Redesigning a nanobody against a bacterial PH domain-containing protein

The target is a PH domain-containing protein from Pseudonocardiaceae, and the sequence used here may be just one domain of it. The binding site combines a helical stretch, a nearby strand surface and adjoining loops. No binder described here has been made or assayed, so all structures and binding effects are computed predictions.

Target sequence: MRPDLEQRLAVIPRRLRARHGDDARRLDLMLAPDERVRAVTAGPLLGQGNALVVVTDRRILGAGPGWTTSVPYGQLSGVVADRRLVLLSTVTIHAAGRVWALRSPRQAADEFVAAVRQAAGLASPV

Starting nanobody: QVQLVESGGGLVQAGGSLRLSCAASGSISSTDIMGWYRQAPGKQRELVAAINSGGRTVYADSVKGRFTLSRDNAKNTVYLQMNSLKPEDTAVYYCNVDHPNPYWGQGTQVTVSS

Modelled complex:
Amino acid sequence: MRPDLEQRLAVIPRRLRARHGDDARRLDLMLAPDERVRAVTAGPLLGQGNALVVVTDRRILGAGPGWTTSVPYGQLSGVVADRRLVLLSTVTIHAAGRVWALRSPRQAADEFVAAVRQAAGLASPV
Amino acid sequence: QVQLVESGGGLVQAGGSLRLSCAASGSISSTDIMGWYRQAPGKQRELVAAINSGGRTVYADSVKGRFTLSRDNAKNTVYLQMNSLKPEDTAVYYCNVDHPNPYWGQGTQVTVSS
């Protein structure tokens, strides 16, 4: 597994890392050699089950049981974190006419959203 | 739409070898990940091996060194060479194409007898 992905995975809770081992291996295959991982989070994706989600310098990648997805920043129209619970946030991603909602630990959600805005701001402010 | 045709399953004695094939038809993206999952009786489906269009592979720890996944991009086909088979490798093996949407084969039975 590439070092940048491995380093970012280490900051999420151990139980989530263990649950998403196969997802991480599949996302590792999707990453280009010069693509850089900026942030990682994981949690229930509304309507899809548990997901691992990765922010890179080019796109948002997601994986769950039997699926992966890629959202280039050109398709992204918005990302927000909504603090509805003490320990959890809902990260909402608007892309290509779809809405994705992920429950995430609060700190990981904040870091995820900040990383997306930084990477997307380098391409285009929204 | 993608269609997957699996072949090569069967019954083999422990220590033996099998080669699974999966041919994909339809529209396949250059970013596709192809691979094999397996499901043994009473267990959940698990990743066995996956390969990207550039030929980079990942394997489950339980099959490393025994299984080799390769890909022929011209034929949109992946091959799983399974060597040194063990009874615990007994499962239904499913071919998968993943991205942008996942597609699954119908499965092929591999049975390893002692």

Residues are numbered sequentially along each chain, not by an antibody convention. The target's helical stretch includes Asp22, Arg25, Arg26, Asp28, Leu29 and Met30, and its strand runs from Trp67 to Ser70, just after Gly66.

In the starting model, the nanobody's Ile33 in CDR1 rests against Leu29 and Met30, while Asn52, Arg56 and Val58 in CDR2 gather around Leu29. From its framework, Tyr37 hydrogen-bonds to Arg26, Leu47 touches Asp22 and Trp104 touches Gly66. In CDR3, Asp98 spans the site, forming a salt bridge with Arg26, hydrogen-bonding to Thr68 and packing against Trp67 and Thr68.

Every change is made in the nanobody. Each mutant is built from and compared with the baseline, the best design up to that point.

1. With alanine in place of Val58, methionine in place of Asn96 and glutamate in place of Asp98, the mutant is predicted to bind much more weakly. No reliable docked arrangement emerges, so only the old contacts can guide us. Alanine offers less surface to the target's Arg25 and Leu29, methionine adds bulk near Gly66, and glutamate holds its charge one carbon farther out than the aspartate that pairs with Arg26. Any of these could be responsible, and the baseline stands.

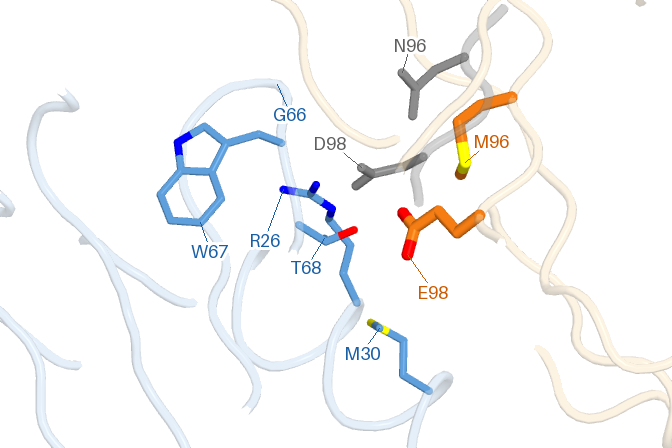
Glutamate in place of Asp98 and methionine in place of Asn96 near the target's Arg26, Gly66, Trp67 and Thr68, with old side chains gray, new ones orange and target residues blue. Each close-up shows one of several predicted models, with close polar atoms joined by dashes; some don't hold up in repeat predictions, and the text doesn't count them.

2. Tyrosine in place of Asp98, as the only change, is expected to reduce affinity sharply. Again the model cannot place the nanobody with confidence. Aspartate is short and charged, able to engage both Arg26 and Thr68 on the target. A large neutral ring probably fits poorly between them, and it cannot form the salt bridge. Asp98 is retained.

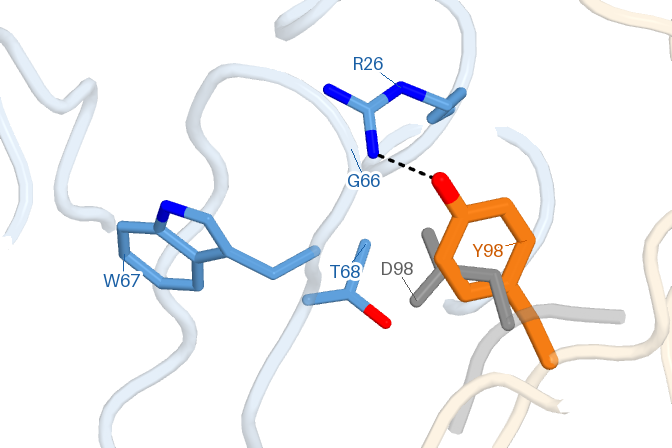
Tyrosine in place of Asp98, with the target's Arg26, Gly66, Trp67 and Thr68.

3. Phenylalanine in place of Ile33, aspartate in place of Asn52 and leucine in place of Arg56 together make the modelled interaction far weaker. There is no dependable complex to inspect. In the baseline, Ile33 packs against the target's Leu29 and Met30, Asn52 hydrogen-bonds to the Leu29 backbone, and Arg56 forms a salt bridge with Asp28. Phenylalanine may crowd the helix, aspartate lacks asparagine's amide donor, and leucine has no charge. Their effects cannot be separated, and none is kept.

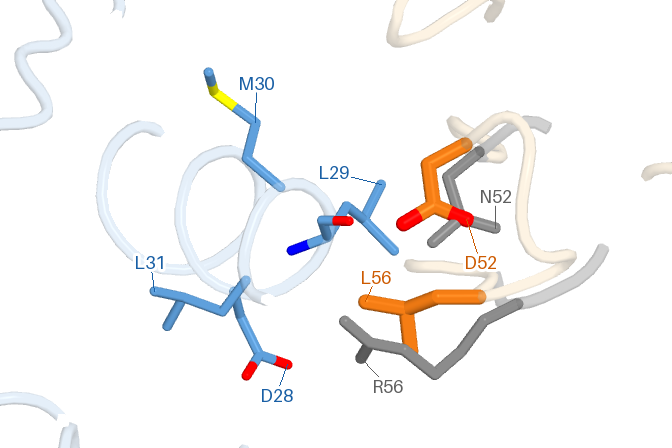
Leucine in place of Arg56 and aspartate in place of Asn52, laid onto the earlier design's pose beside the target's Asp28, Leu29, Met30 and Leu31.

4. Serine in place of His99 is predicted to boost binding. The histidine only grazes the target's Thr68, and the serine makes similarly light contact with Gly66, Trp67 and Thr68. The gains appear in its CDR3 neighbors: Asp98 now packs against Arg26 and hydrogen-bonds to Thr68 through its own backbone, and Pro100 settles on Thr69. Removing the ring plausibly lets the loop lie closer along the strand. This mutant becomes the baseline.

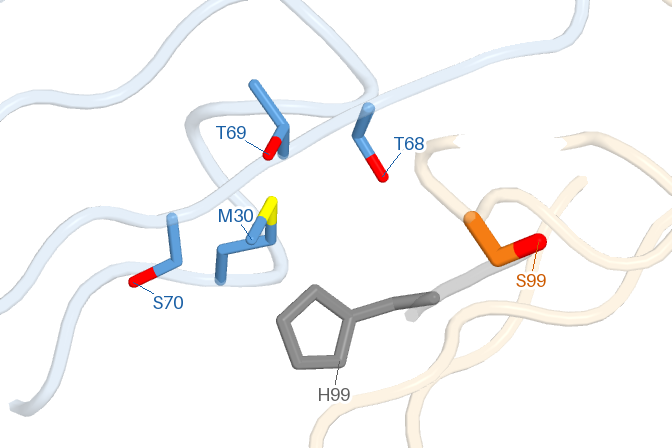
Serine in place of His99, with the target's Met30, Thr68, Thr69 and Ser70.

5. With glycine in place of Pro102, the modelled interface improves. The proline packs against the target's Gly66 and Trp67, which glycine hardly reaches. However, the nanobody's Tyr37 now packs on Gly66 and hydrogen-bonds to its backbone. Exchanging a rigid residue for a flexible one may let CDR3 and the framework seat more comfortably, outweighing the lost local contact. Gly102 is carried forward with Ser99.

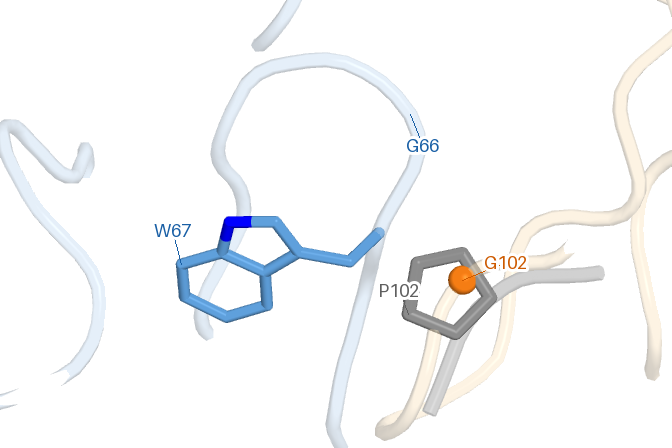
Glycine in place of Pro102, beside the target's Gly66 and Trp67.

6. Leucine in place of Ile33, methionine in place of Pro100 and glutamine in place of Gly102 are predicted to diminish binding. Leucine keeps isoleucine's contacts with the target's Arg26, Leu29 and Met30. Methionine reaches beyond Thr69 to Gln48, Trp67 and the target's own Trp100, and forms a backbone hydrogen bond with Thr68. Glutamine hydrogen-bonds to Gln48 and packs on Trp67. Meanwhile, the backbone hydrogen bond that the baseline's Ser99 makes with Thr68 disappears. The loop may have shifted unfavorably, but the added contacts do not explain the decline. The baseline is unchanged.

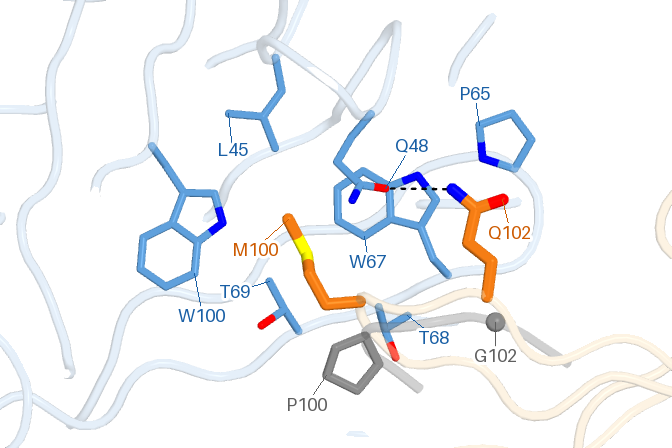
Methionine in place of Pro100 and glutamine in place of Gly102, with target residues including Gln48, Trp67, Thr68, Thr69 and Trp100.

7. A mutant carrying serine in place of Thr57, alanine in place of Val58 and proline in place of Asp98 is predicted to bind more weakly. Position 57 remains marginal, while alanine keeps contact with the target's Leu29 but loses Arg25. Proline still lies against Trp67 and Thr68 and makes a backbone hydrogen bond with Thr68, but the salt bridge to Arg26 is gone. The nanobody's Ile33 also leaves Arg26, and Tyr37 leaves Gly66. A looser hold on the helix is a reasonable explanation, though no single change is isolated. All three are set aside.

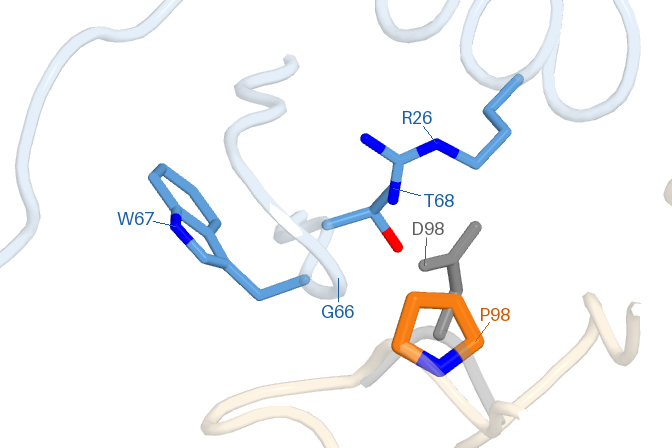
Proline in place of Asp98, with the target's Arg26, Gly66, Trp67 and Thr68.

8. Aspartate in place of Thr31, asparagine in place of Val58 and serine in place of Asp98 are together expected to enhance affinity. Thr31 has no consistent partner, whereas aspartate forms a salt bridge with the target's Arg59. Asparagine preserves valine's contact with Leu29 and adds hydrogen bonds to Asp28 and the Arg25 backbone. Serine exchanges the Arg26 salt bridge for a hydrogen bond, still packs on Trp67 and Thr68, and bonds to Thr68 through its backbone. Framework Leu47 gains contact with Arg25, although Tyr37 releases Gly66. The new polar pairings probably help, but the credit belongs to the set, and all three enter the baseline.

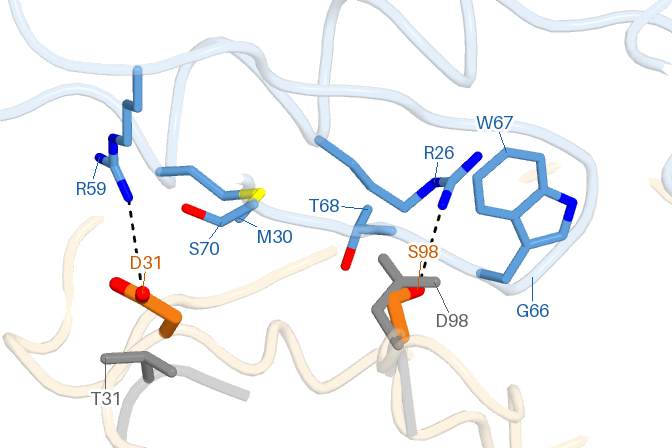
Serine in place of Asp98 and aspartate in place of Thr31, with target residues including Arg26, Arg59, Trp67 and Thr68.

9. When the mutant has methionine in place of Ser98, the modelled interface deteriorates severely. Methionine touches the target's Arg26 and Gly66 and keeps the backbone bond to Thr68, but loses serine's hydrogen bond to Arg26 and its packing on Trp67 and Thr68. Along the helix, the nanobody's Ile33 stops packing on Arg26, Asn52 stops packing on Leu29, and Asn58 loses its bond to the Arg25 backbone. As with tyrosine, a large side chain here seems to disturb the whole fit. Ser98 stays.

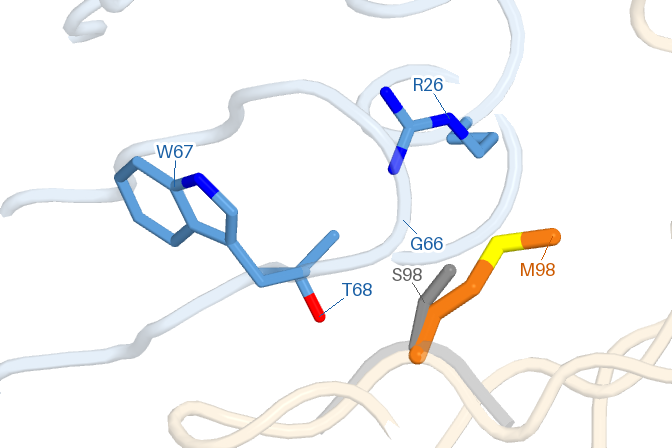
Methionine in place of Ser98, with the target's Arg26, Gly66, Trp67 and Thr68.

10. Tryptophan in place of Arg56 leaves predicted binding about the same. Arginine forms a salt bridge with the target's Asp28, hydrogen-bonds to its backbone and packs on Leu29, whereas tryptophan merely brushes Leu29. The nanobody's Pro100 also loses contact with Thr69. These losses have no evident cost, perhaps because an exposed salt bridge gains little over interaction with water. With no advantage to the change, the baseline keeps Arg56.

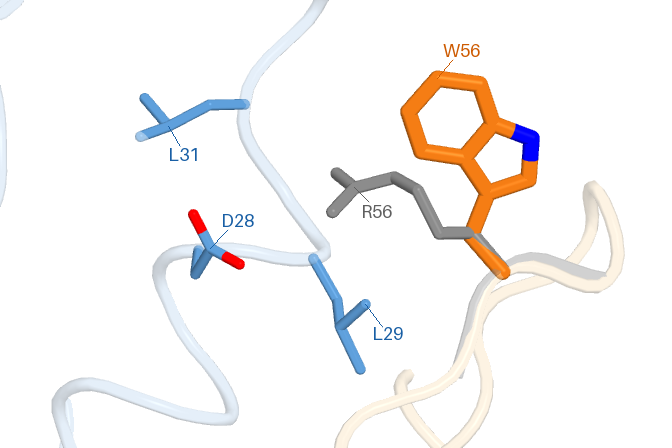
Tryptophan in place of Arg56, near the target's Asp28, Leu29 and Leu31.

11. With phenylalanine in place of Thr57, glycine in place of Ser98 and aspartate in place of Ser99, the modelled interaction gets weaker. Phenylalanine, like threonine, scarcely meets the target's Leu29. Glycine retains the backbone bond to Thr68 but has no side chain for Arg26 or Trp67. Asp99 lacks serine's backbone pairing with Thr68, while Pro100 and Ile33 lose their packing on Thr69 and Arg26, respectively. CDR3 appears to grip the strand less well, and the mutant is dropped.

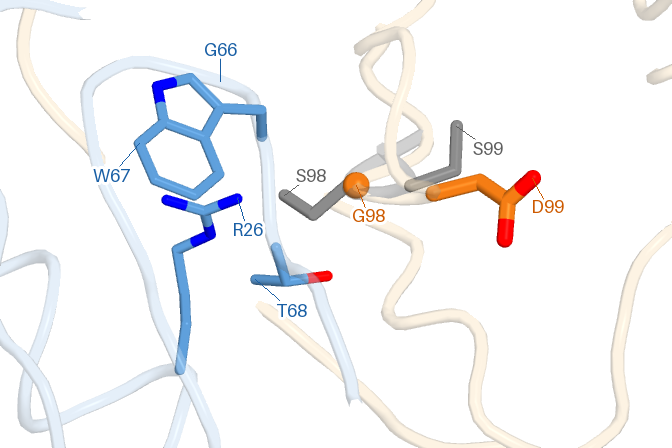
Glycine in place of Ser98 and aspartate in place of Ser99, with the target's Arg26, Gly66, Trp67 and Thr68.

12. Phenylalanine in place of Arg56, aspartate in place of Val97 and alanine in place of Ser98 are predicted to diminish binding greatly. Phenylalanine gives up the bonds to the target's Asp28. Alanine keeps backbone hydrogen bonding with Thr68 but loses the bond to Arg26 and the packing against the strand. Valine only skims Gly66, and aspartate finds no stable contact. Since position 56 tolerates tryptophan, suspicion falls more on the other two changes. A charge at 97 could unsettle the base of CDR3, although that is not tested alone. The baseline holds.

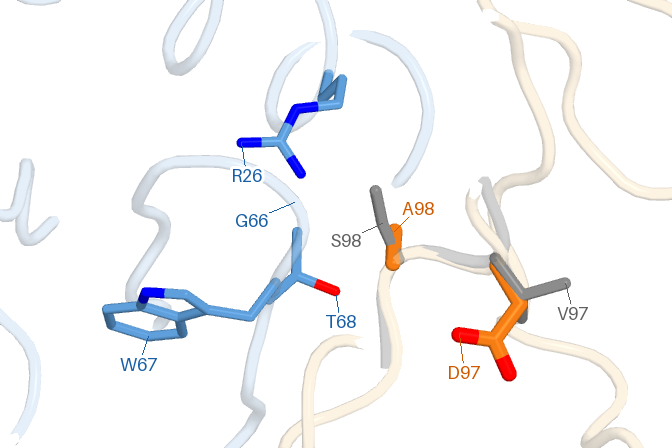
Alanine in place of Ser98 and aspartate in place of Val97, with the target's Arg26, Gly66, Trp67 and Thr68.

13. Glutamate in place of Ser99, histidine in place of Pro100 and tryptophan in place of Tyr103 give a mutant expected to have reduced affinity. Glutamate loses the backbone pairing with the target's Thr68, histidine fails to reproduce proline's packing on Thr69, and tryptophan lacks even tyrosine's faint contact with Gly66. The nanobody's Ser98 gains hydrogen bonds to Thr68 but releases Arg26, and Asn58 loses its bonds to Arg25 and Asp28. Altering the loop thus seems to affect the helix contacts too. None of the changes is adopted.

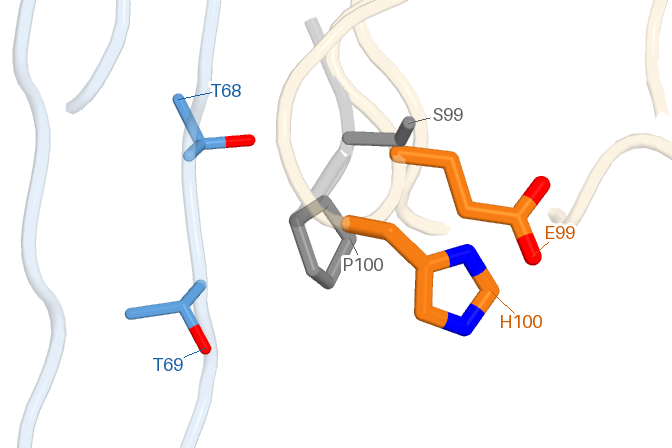
Histidine in place of Pro100 and glutamate in place of Ser99, beside the target's Thr68 and Thr69.

14. With tyrosine in place of Ser98, phenylalanine in place of Ser99 and asparagine in place of Tyr103, the mutant is predicted to bind far more weakly. The model finds no trustworthy binding arrangement. Aromatic rings now replace the small residues that hydrogen-bond to the target's Arg26 and Thr68. Tyrosine at 98 is enough to cause a similar collapse in mutant 2, so it may suffice here, leaving the other changes hard to judge. The baseline remains.

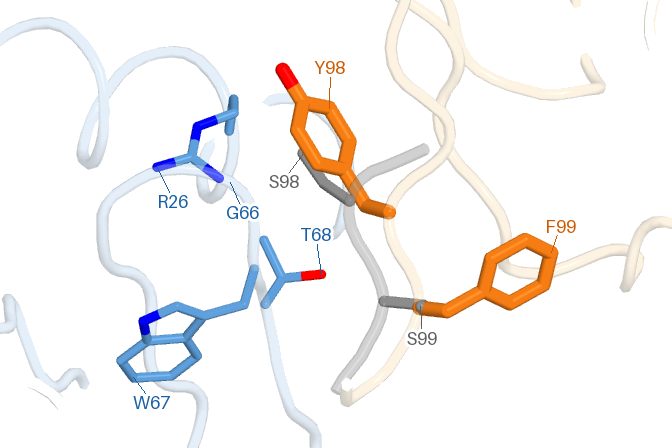
Tyrosine in place of Ser98 and phenylalanine in place of Ser99, with the target's Arg26, Gly66, Trp67 and Thr68.

15. Asparagine in place of Ser99 makes no appreciable difference to the modelled interaction. The backbone hydrogen bond with the target's Thr68 survives, and the nanobody's Ser98 adds one to the Gly66 backbone. Position 99 appears to work mainly through its main chain, which would explain why another compact, neutral residue serves equally well. Ser99 is kept.

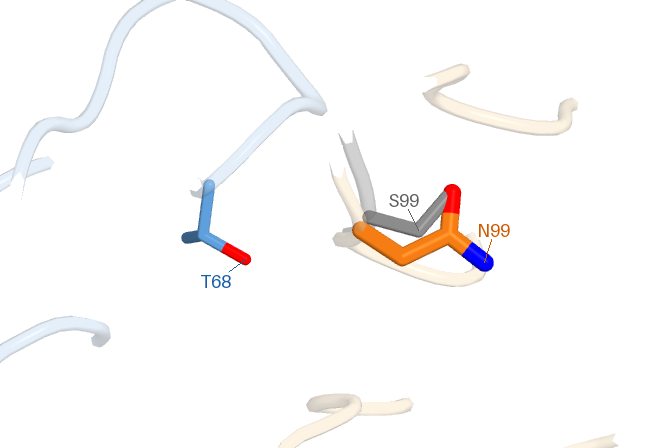
Asparagine in place of Ser99, beside the target's Thr68.

16. Alanine in place of Ser98 is expected to reduce affinity. Alanine still touches the target's Trp67 and bonds to Thr68 through its backbone, but without the hydroxyl it cannot hydrogen-bond to Arg26, and packing on Thr68 is lost. The nanobody's Ile33 also leaves Arg26, and Asn58 loses its hydrogen bonds to Arg25 and Asp28. Small size alone therefore seems insufficient at 98. The decline is milder than in mutant 12, suggesting that the other changes there add to the damage. The baseline keeps its serine.

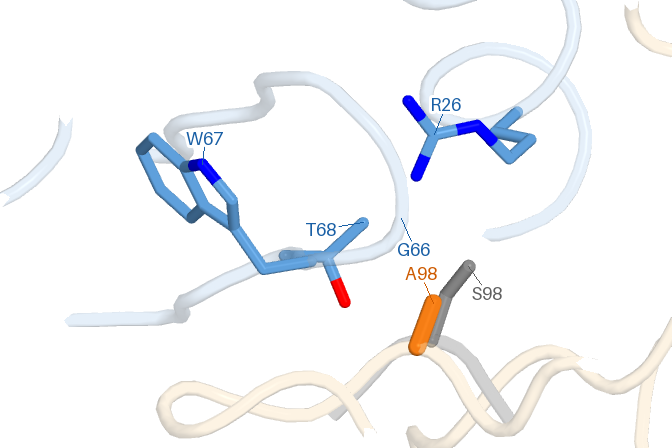
Alanine in place of Ser98, with the target's Arg26, Gly66, Trp67 and Thr68.

The best design overall is mutant 8, which differs from the start at Asp31, Asn58, Ser98, Ser99 and Gly102. It is predicted to bind much more tightly than the starting nanobody, and its interface is modelled with confidence.

Final nanobody: QVQLVESGGGLVQAGGSLRLSCAASGSISSDDIMGWYRQAPGKQRELVAAINSGGRTNYADSVKGRFTLSRDNAKNTVYLQMNSLKPEDTAVYYCNVSSPNGYWGQGTQVTVSS

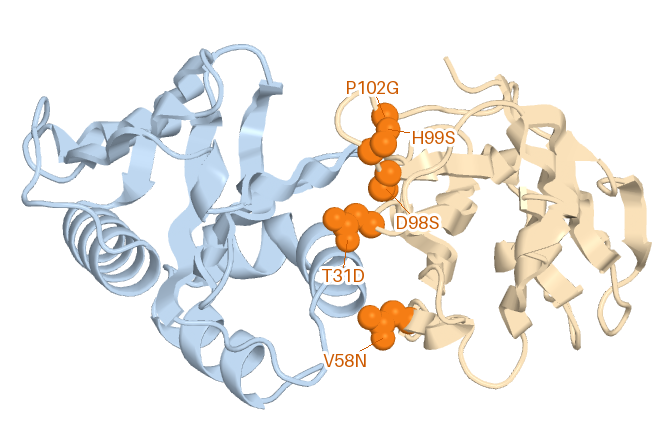
The whole final complex, with the target pale blue, the nanobody pale orange and the side chains that differ from the start shown as orange spheres.

The predictions favor a binder that holds the target's helix and strand together. Nanobody position 98 lies between them and is best served by a short polar side chain, serine or aspartate, that can engage the target's Arg26 while staying close to Trp67 and Thr68. Along the strand, the models favor a compact neutral residue at 99 whose backbone pairs with Thr68, proline at 100 against Thr69, and glycine over proline at 102.

On the helix, the favored design places the nanobody's Ile33 against Leu29 and Met30, with Asn52 and Asn58 supplying amide hydrogen bonds and framework Tyr37 and Leu47 adding support. Asp31 provides a negative charge for the target's Arg59, although its benefit, like that of Asn58, is seen only in combination. The salt bridge from Arg56 appears dispensable.

The predictions argue most clearly against bulk at 98, and also against removing its polar group. Acidic or aromatic replacements at 99 deserve caution, though they appear only alongside other changes. Extra contacts from larger CDR3 side chains are no guarantee of tighter predicted binding, especially when the loop's backbone pairing with Thr68 shifts.